Interviewer: How does a nanobody grip a site where exposed hydrophobic side chains lie among charged ones? The target is a DUF5655 domain-containing protein from an unclassified Chitinophaga.

Target sequence: MTTMNYIAENPQIAHFFAGKSEITKGLFNHFAAQFEKFGPLSFVSTKTMVAITAGDADSRRIAWVTQLGKNFVHVVFPFPELYPDNLCFVKMGQVPGSQQFNHHFRMYHNEDVNEEVKKYMQLAYTTIR

Starting nanobody: QVQLAESGGGLVQAGGSLRLSCAASGRTFKILNMGWFRQAPGKERDFVAGIWMEGDEIYYADSVKGRFTITRDNYKNTLYLQMDSLKPEDTAVYYCKGLVLYRDGERIARVWGQGTLVTVSS

Folding the sequences together gives this model.
Amino acid sequence: MTTMNYIAENPQIAHFFAGKSEITKGLFNHFAAQFEKFGPLSFVSTKTMVAITAGDADSRRIAWVTQLGKNFVHVVFPFPELYPDNLCFVKMGQVPGSQQFNHHFRMYHNEDVNEEVKKYMQLAYTTIR
Amino acid sequence: QVQLAESGGGLVQAGGSLRLSCAASGRTFKILNMGWFRQAPGKERDFVAGIWMEGDEIYYADSVKGRFTITRDNYKNTLYLQMDSLKPEDTAVYYCKGLVLYRDGERIARVWGQGTLVTVSS
Repeated sequence: MTTMNYIAENPQIAHFFAGKSEITKGLFNHFAAQFEKFGPLSFVSTKTMVAITAGDADSRRIAWVTQLGKNFVHVVFPFPELYPDNLCFVKMGQVPGSQQFNHHFRMYHNEDVNEEVKKYMQLAYTTIR
Repeated sequence: QVQLAESGGGLVQAGGSLRLSCAASGRTFKILNMGWFRQAPGKERDFVAGIWMEGDEIYYADSVKGRFTITRDNYKNTLYLQMDSLKPEDTAVYYCKGLVLYRDGERIARVWGQGTLVTVSS
């Protein structure tokens, strides 16, 4: 499998990956490569996490990489509505006081980005404002 | 590895009640979420109700809200669906599905049960 090195191509996020395993780095790169099939992405460093935008760095933020674990990547999609008819999210919930509904995806293997998850990647790219 | 076993299906008259059970068994796993889906003859499989363990969230399809109640027994790893005020349109094979984390190898898997038939007659 030939996957771009999104970490090397985006030095502004490199510090989040310092000390992380090659497994975790590989998962992030695979996730990003699959997501980019739906359109251009940018990776924005925030204080504590990586934000993913649909387009350039100032574009709408469509996903958040909230944890880089020993052998997993945890991603949140901040949808404007709840999609309970899934079994690919490990957690879902409304952000208190808002109309933002966080859908949590945890990835341990490249194959966890399956056709259902890709449907939600596409949905995130097209609908999250 | 993890297996899901449904029970409690059967024939019931409209307006009646049934309770479905789904027992999860296997070694060295954690249930992340579980839910019920149903498939009527000639139809696509539809979401009925689900429970997400982290955060204690429960969601229902609009067609069953107020009539169906999903619960679980954390000690027995068993999911229940109490179905009240049953209608002929609830006739379907009901499937339990789970998203599980295997602690050995740290792998997430989707697991389906075999299905249990519910028939609601007028």

Designer: It has to cover the greasy patches while accommodating their polar neighbours. All structures and outcomes here are computed, not measured. Mutations are in the binder, and numbering is sequential along each chain.

Interviewer: What happens with G55N and Y59L in CDR2?

Designer: Gly55 grazes the target's Lys91, while Tyr59 rests against its Leu82, Pro84 and Met92. The pair is predicted to weaken binding greatly, leaving no reliable pose. Leucine may cover that patch less well than a ring, though Asn55 could also be responsible.

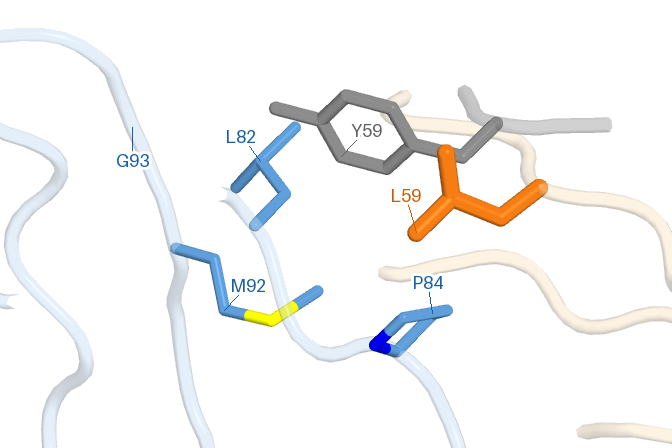
Y59L near target Leu82, Pro84 and Met92, with the old side chain gray, the new one orange and target residues blue. These views use one predicted model apiece and draw its polar contacts as dashes; the description keeps to bonds found in a majority of the models.

Interviewer: And W52A, E57W and Y59T, in the same loop?

Designer: Trp52 lies against the target's Pro84, Lys91 and Met92 and hydrogen-bonds to its Phe89 backbone. Glu57 skims target Met92 and Gly93, and Tyr59 covers its patch as before. The modelled interface deteriorates sharply, with no trustworthy placement. A new tryptophan probably cannot replace two rings lost elsewhere.

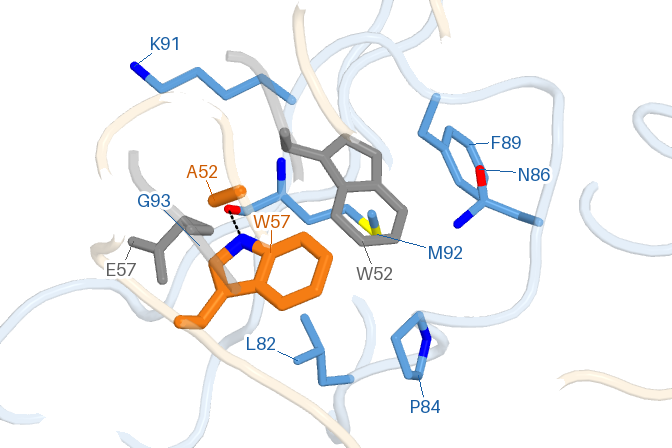
W52A and E57W near target Pro84, Phe89 and Met92.

Interviewer: What about E57L with I108L?

Designer: Glu57 has only that glancing contact, and Ile108 in CDR3 leans on the target's Tyr108. The predicted effect is positive, making this the working design. Leu108 keeps the contact, and Leu57 settles against target Met92, which Tyr59 relinquishes. Leucine plausibly suits methionine better than a carboxylate does, but either mutation could explain the gain.

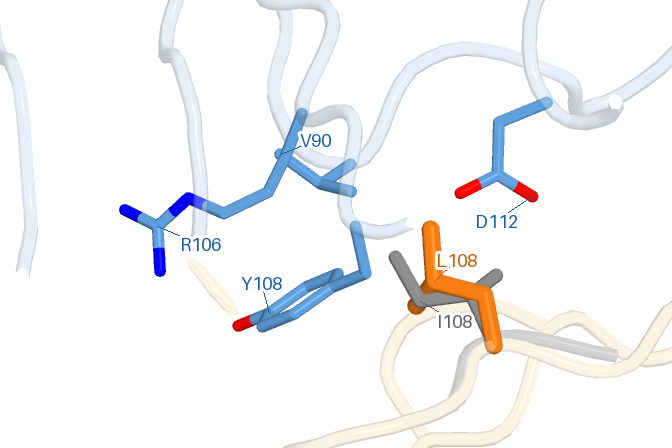
I108L near target Val90, Arg106 and Tyr108.

Interviewer: How do W52L, L57I and L99M fare?

Designer: Trp52 now touches the target's Pro84, Leu87 and Met92, still bonding to the Phe89 backbone. Leu57 meets target Met92, and Leu99 in CDR3 meets target Val90. The design badly underperforms in silico, and its pose is uncertain. All three stay hydrophobic, so shape or the lost tryptophan hydrogen bond may matter.

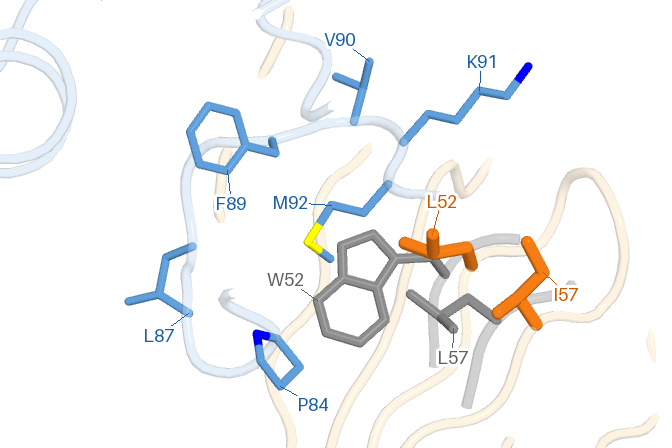
W52L and L57I near target Pro84, Phe89 and Met92.

Interviewer: What of L57F, L99R and E106G?

Designer: The leucines touch the target's Met92 and Val90, while Glu106 in CDR3 makes a backbone hydrogen bond to its His109. The combination is predicted to diminish binding severely, and no dependable pose emerges. Arginine may bring charge into a greasy spot, and glycine may loosen the loop.

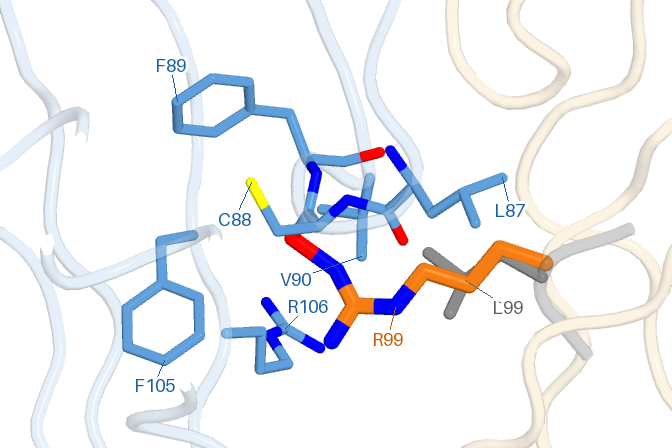
L99R near target Leu87, Val90 and Arg106.

Interviewer: Suppose the mutations are Y59D and L101N?

Designer: Tyr59 covers the target's Leu82 and Pro84, and Leu101 in CDR3 sits against its Tyr108. The predicted effect is strongly negative, with no convincing pose. Both replacements put small polar groups against largely nonpolar surfaces, probably shedding water for little return.

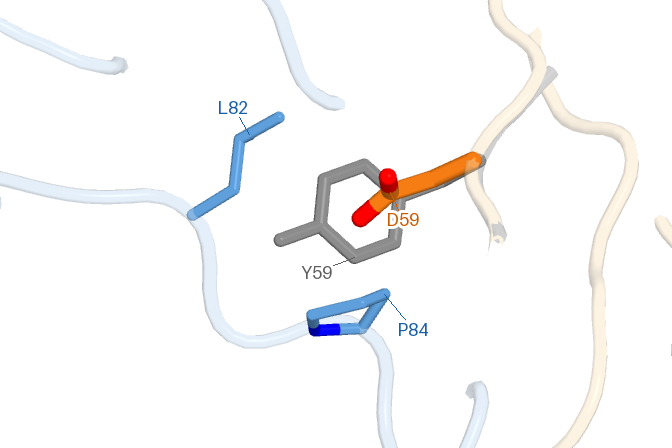
Y59D near target Leu82 and Pro84, with the variant laid onto the earlier design's pose.

Interviewer: And G105Y with L108V, both in CDR3?

Designer: Gly105 brushes the target's Asn71 and Tyr108, and Leu108 presses on that same tyrosine. The modelled interface deteriorates greatly. Val108 retains the contact, while Tyr105 finds no steady partner. Binder Arg107 gains contact with target His109, but binder Asn33 loses its hydrogen bond to the target's Leu87 backbone. These shifts hardly explain so large a drop.

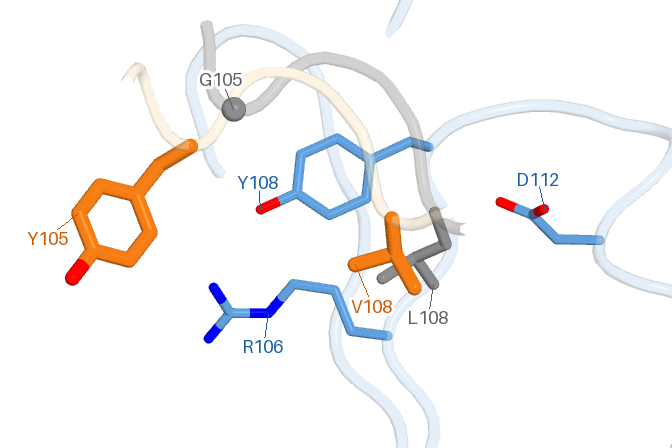
L108V and G105Y near target Arg106, Tyr108 and Asp112.

Interviewer: What do L99A and L101E do?

Designer: The leucines rest on the target's Val90 and Tyr108, respectively. This design underperforms in silico. Ala99 only grazes target Leu87, whereas Glu101 keeps its contact with Tyr108, adds a hydrogen bond to it and forms a salt bridge with target Arg106. Exposed polar contacts may not repay the lost hydrophobic packing.

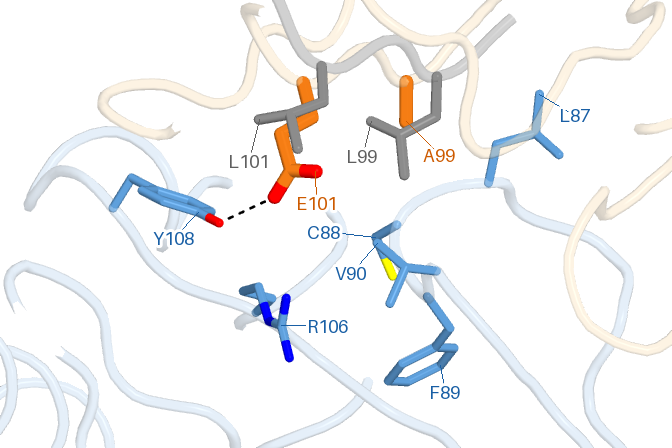
L101E and L99A near target Val90, Arg106 and Tyr108.

Interviewer: What about N33T, D56G and E106D?

Designer: Asn33 in CDR1 touches the target's Leu87 and hydrogen-bonds to the backbone there and at Phe89. Asp56 in CDR2 has no steady partner, and Glu106 has its backbone bond to target His109. The trio is predicted to boost binding and becomes the working design. Thr33 meets target Val90 as binder Leu32 and Leu99 ease away from it. Gly56 stays clear, and Asp106 skims target Asn71, Tyr108 and His109. Binder Glu54 gains a salt bridge to target Arg106. That bridge or threonine's methyl group may help, though no mutation is tested alone.

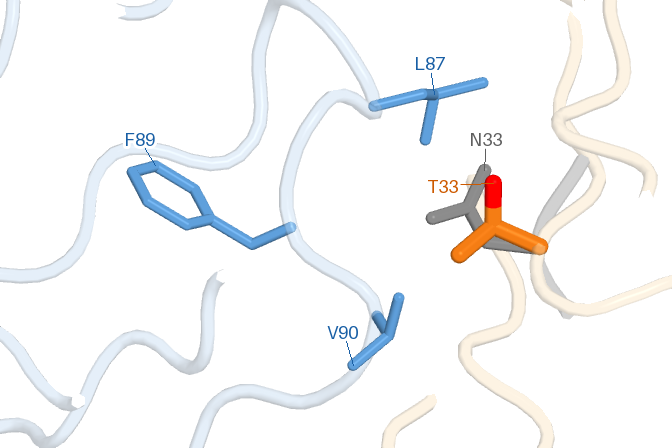
N33T near target Leu87, Phe89 and Val90.

Interviewer: How about L32P and L57Q?

Designer: Leu32 in CDR1 now just brushes the target's Val90, and Leu57 lies on its Met92. The pair is predicted to weaken binding drastically, leaving the placement unresolved. Proline could distort CDR1, and glutamine offers methionine a less greasy partner.

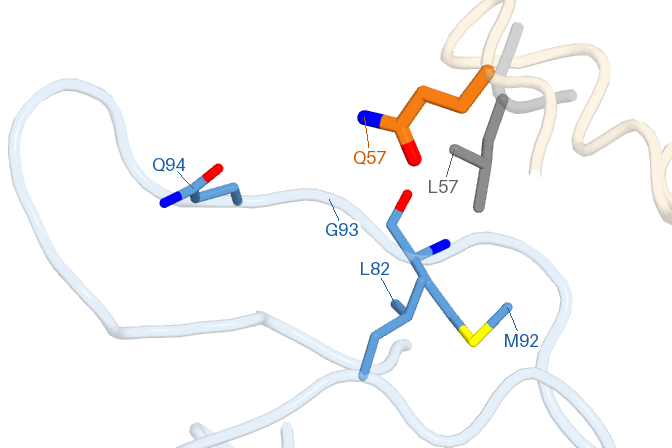
L57Q near target Leu82, Met92 and Gly93.

Interviewer: And W52I, Y59W and K97L?

Designer: Trp52 spans the target's Pro84, Leu87, Lys91 and Met92 and bonds to its Phe89 backbone, while Tyr59 covers its Leu82 and Pro84. Lys97 in CDR3 touches target Leu87, hydrogen-bonds to the Asn86 backbone and pairs with Glu116. The predicted effect is heavily negative, without a credible pose. Isoleucine lacks tryptophan's breadth and hydrogen-bond donor, which may contribute.

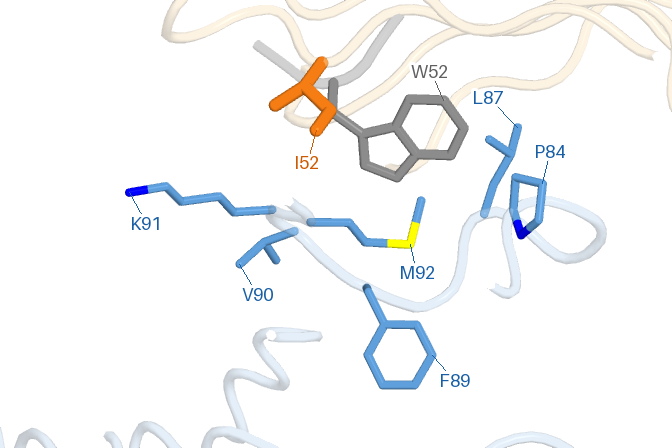
W52I near target Pro84, Phe89 and Met92, with the variant laid onto the earlier design's pose.

Interviewer: What if Y59W comes with G55K?

Designer: Tyr59 has the same partners, and Gly55 sits at the edge of the target's Lys91. The design underperforms by a wide margin in silico, with no settled pose. Tryptophan may be too bulky, or Lys55 may repel the target's lysine or strain the loop.

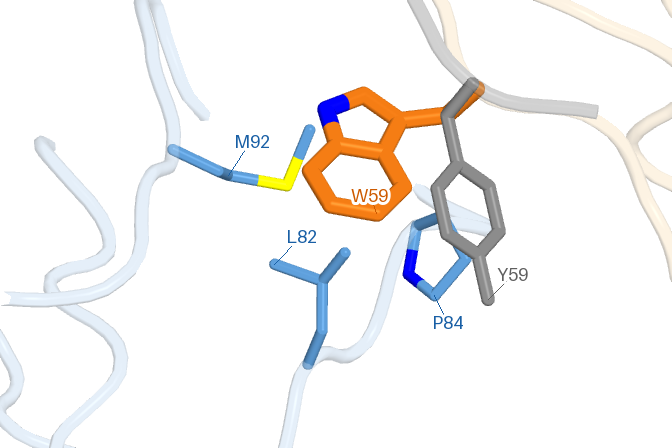
Y59W near target Leu82, Pro84 and Met92.

Interviewer: What happens with K97F and G105Y?

Designer: Lys97 engages the target's Asn86, Leu87 and Glu116, while Gly105 has no steady contact. The modelled interface improves, and this becomes the working design. Phe97 and binder Trp112 both lie against target Leu87, and Trp52 shifts from it to target Val90. Binder Phe37 leaves target Asp85, and both Lys97's and Arg110's salt bridges to target Glu116 disappear. Tyr105 merely grazes target His109, so aromatic cover of Leu87 seems the likelier cause, though it is not isolated.

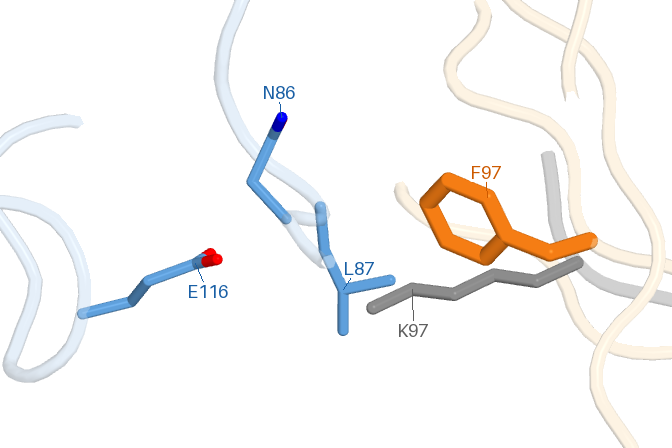
K97F near target Asn86, Leu87 and Glu116.

Interviewer: And E54V with D106H?

Designer: Glu54 in CDR2 touches the target's Lys91 and pairs with its Arg106. Asp106 now rests on target Asn71 and Tyr108, with a hydrogen bond to Asn71 and a backbone one to His109. The mutations are predicted to diminish binding. His106 preserves those contacts and Val54 still touches Lys91, so the missing salt bridge is the natural suspect.

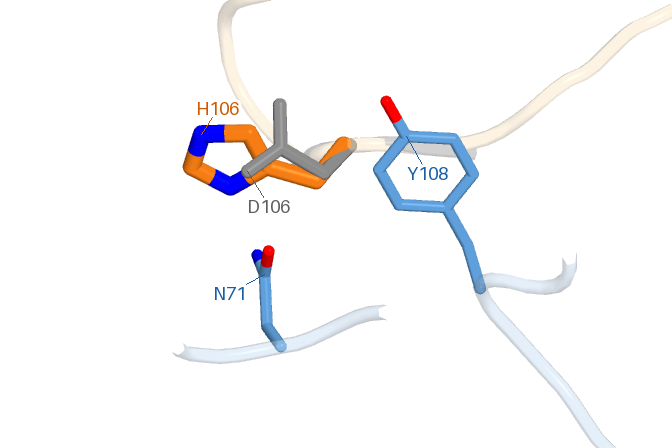
D106H near target Asn71 and Tyr108.

Interviewer: What about Y59K and L99F?

Designer: Tyr59 covers the target's Leu82 and Pro84, while Leu99 lightly skirts its Leu87 through Val90. The modelled interface deteriorates steeply. Lys59 keeps both contacts and Phe99 meets target Cys88 and Val90. However, binder Thr33 loses target Val90, Trp52 loses target Lys91, and Glu54 loses its salt bridge. The bulkier Phe99 may displace its neighbours, or lysine may substitute poorly for a ring.

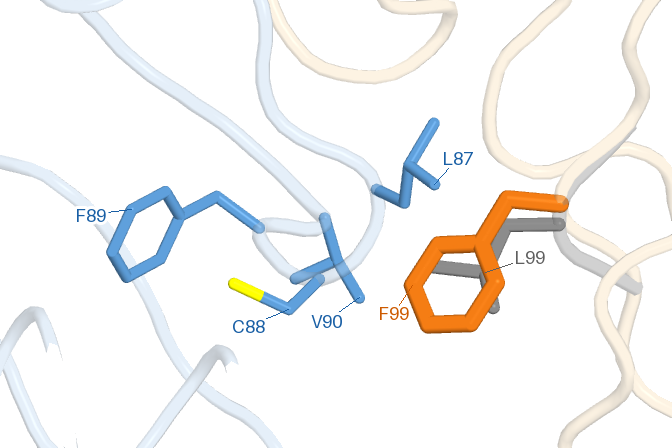
L99F near target Leu87, Cys88 and Val90.

Interviewer: Which design comes out best overall?

Designer: The one carrying N33T, D56G, E57L, K97F, G105Y, E106D and I108L. It far outperforms the start in silico and has a confidently modelled interface, though real binding is unknown.

Final nanobody: QVQLAESGGGLVQAGGSLRLSCAASGRTFKILTMGWFRQAPGKERDFVAGIWMEGGLIYYADSVKGRFTITRDNYKNTLYLQMDSLKPEDTAVYYCFGLVLYRDYDRLARVWGQGTLVTVSS

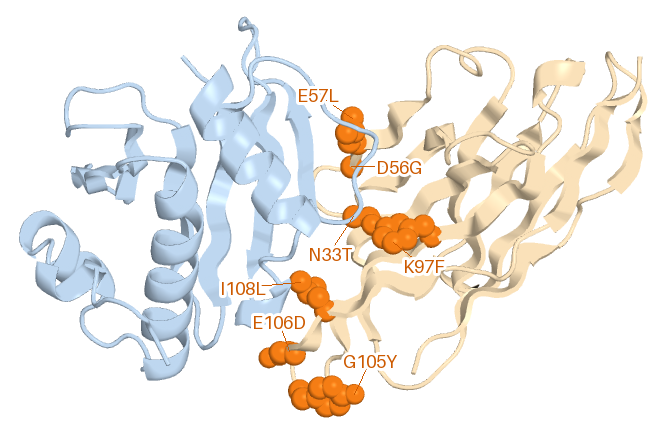
The whole final complex, with the target pale blue, the binder pale orange and side chains that differ from the start as orange spheres.

Interviewer: So what does this target want from a binder?

Designer: The predictions favor hydrophobic cover along the target's Leu82 to Met92 stretch. Binder Trp52 supplies a broad ring and a hydrogen bond to the target backbone, Tyr59 covers target Leu82 and Pro84, and Leu57 meets target Met92. Binder Phe37, Phe97 and Trp112 surround target Leu87, with Phe47 on target Pro84. Binder Leu32 and Thr33 meet target Val90, while Leu101 and Leu108 rest on target Tyr108.

Around that core, they favor matched polar partners: binder Glu54 with target Arg106, binder Arg45 with target Asp85, and binder Asp106 with target Asn71. Salt bridges to target Glu116 appear dispensable.

Avoid replacing the binder's Trp52, Tyr59, Gly55 or Leu99, or making its contacting leucines polar. Every such design fares worse in the predictions, although each carries several mutations, so the blame on any one position remains an inference.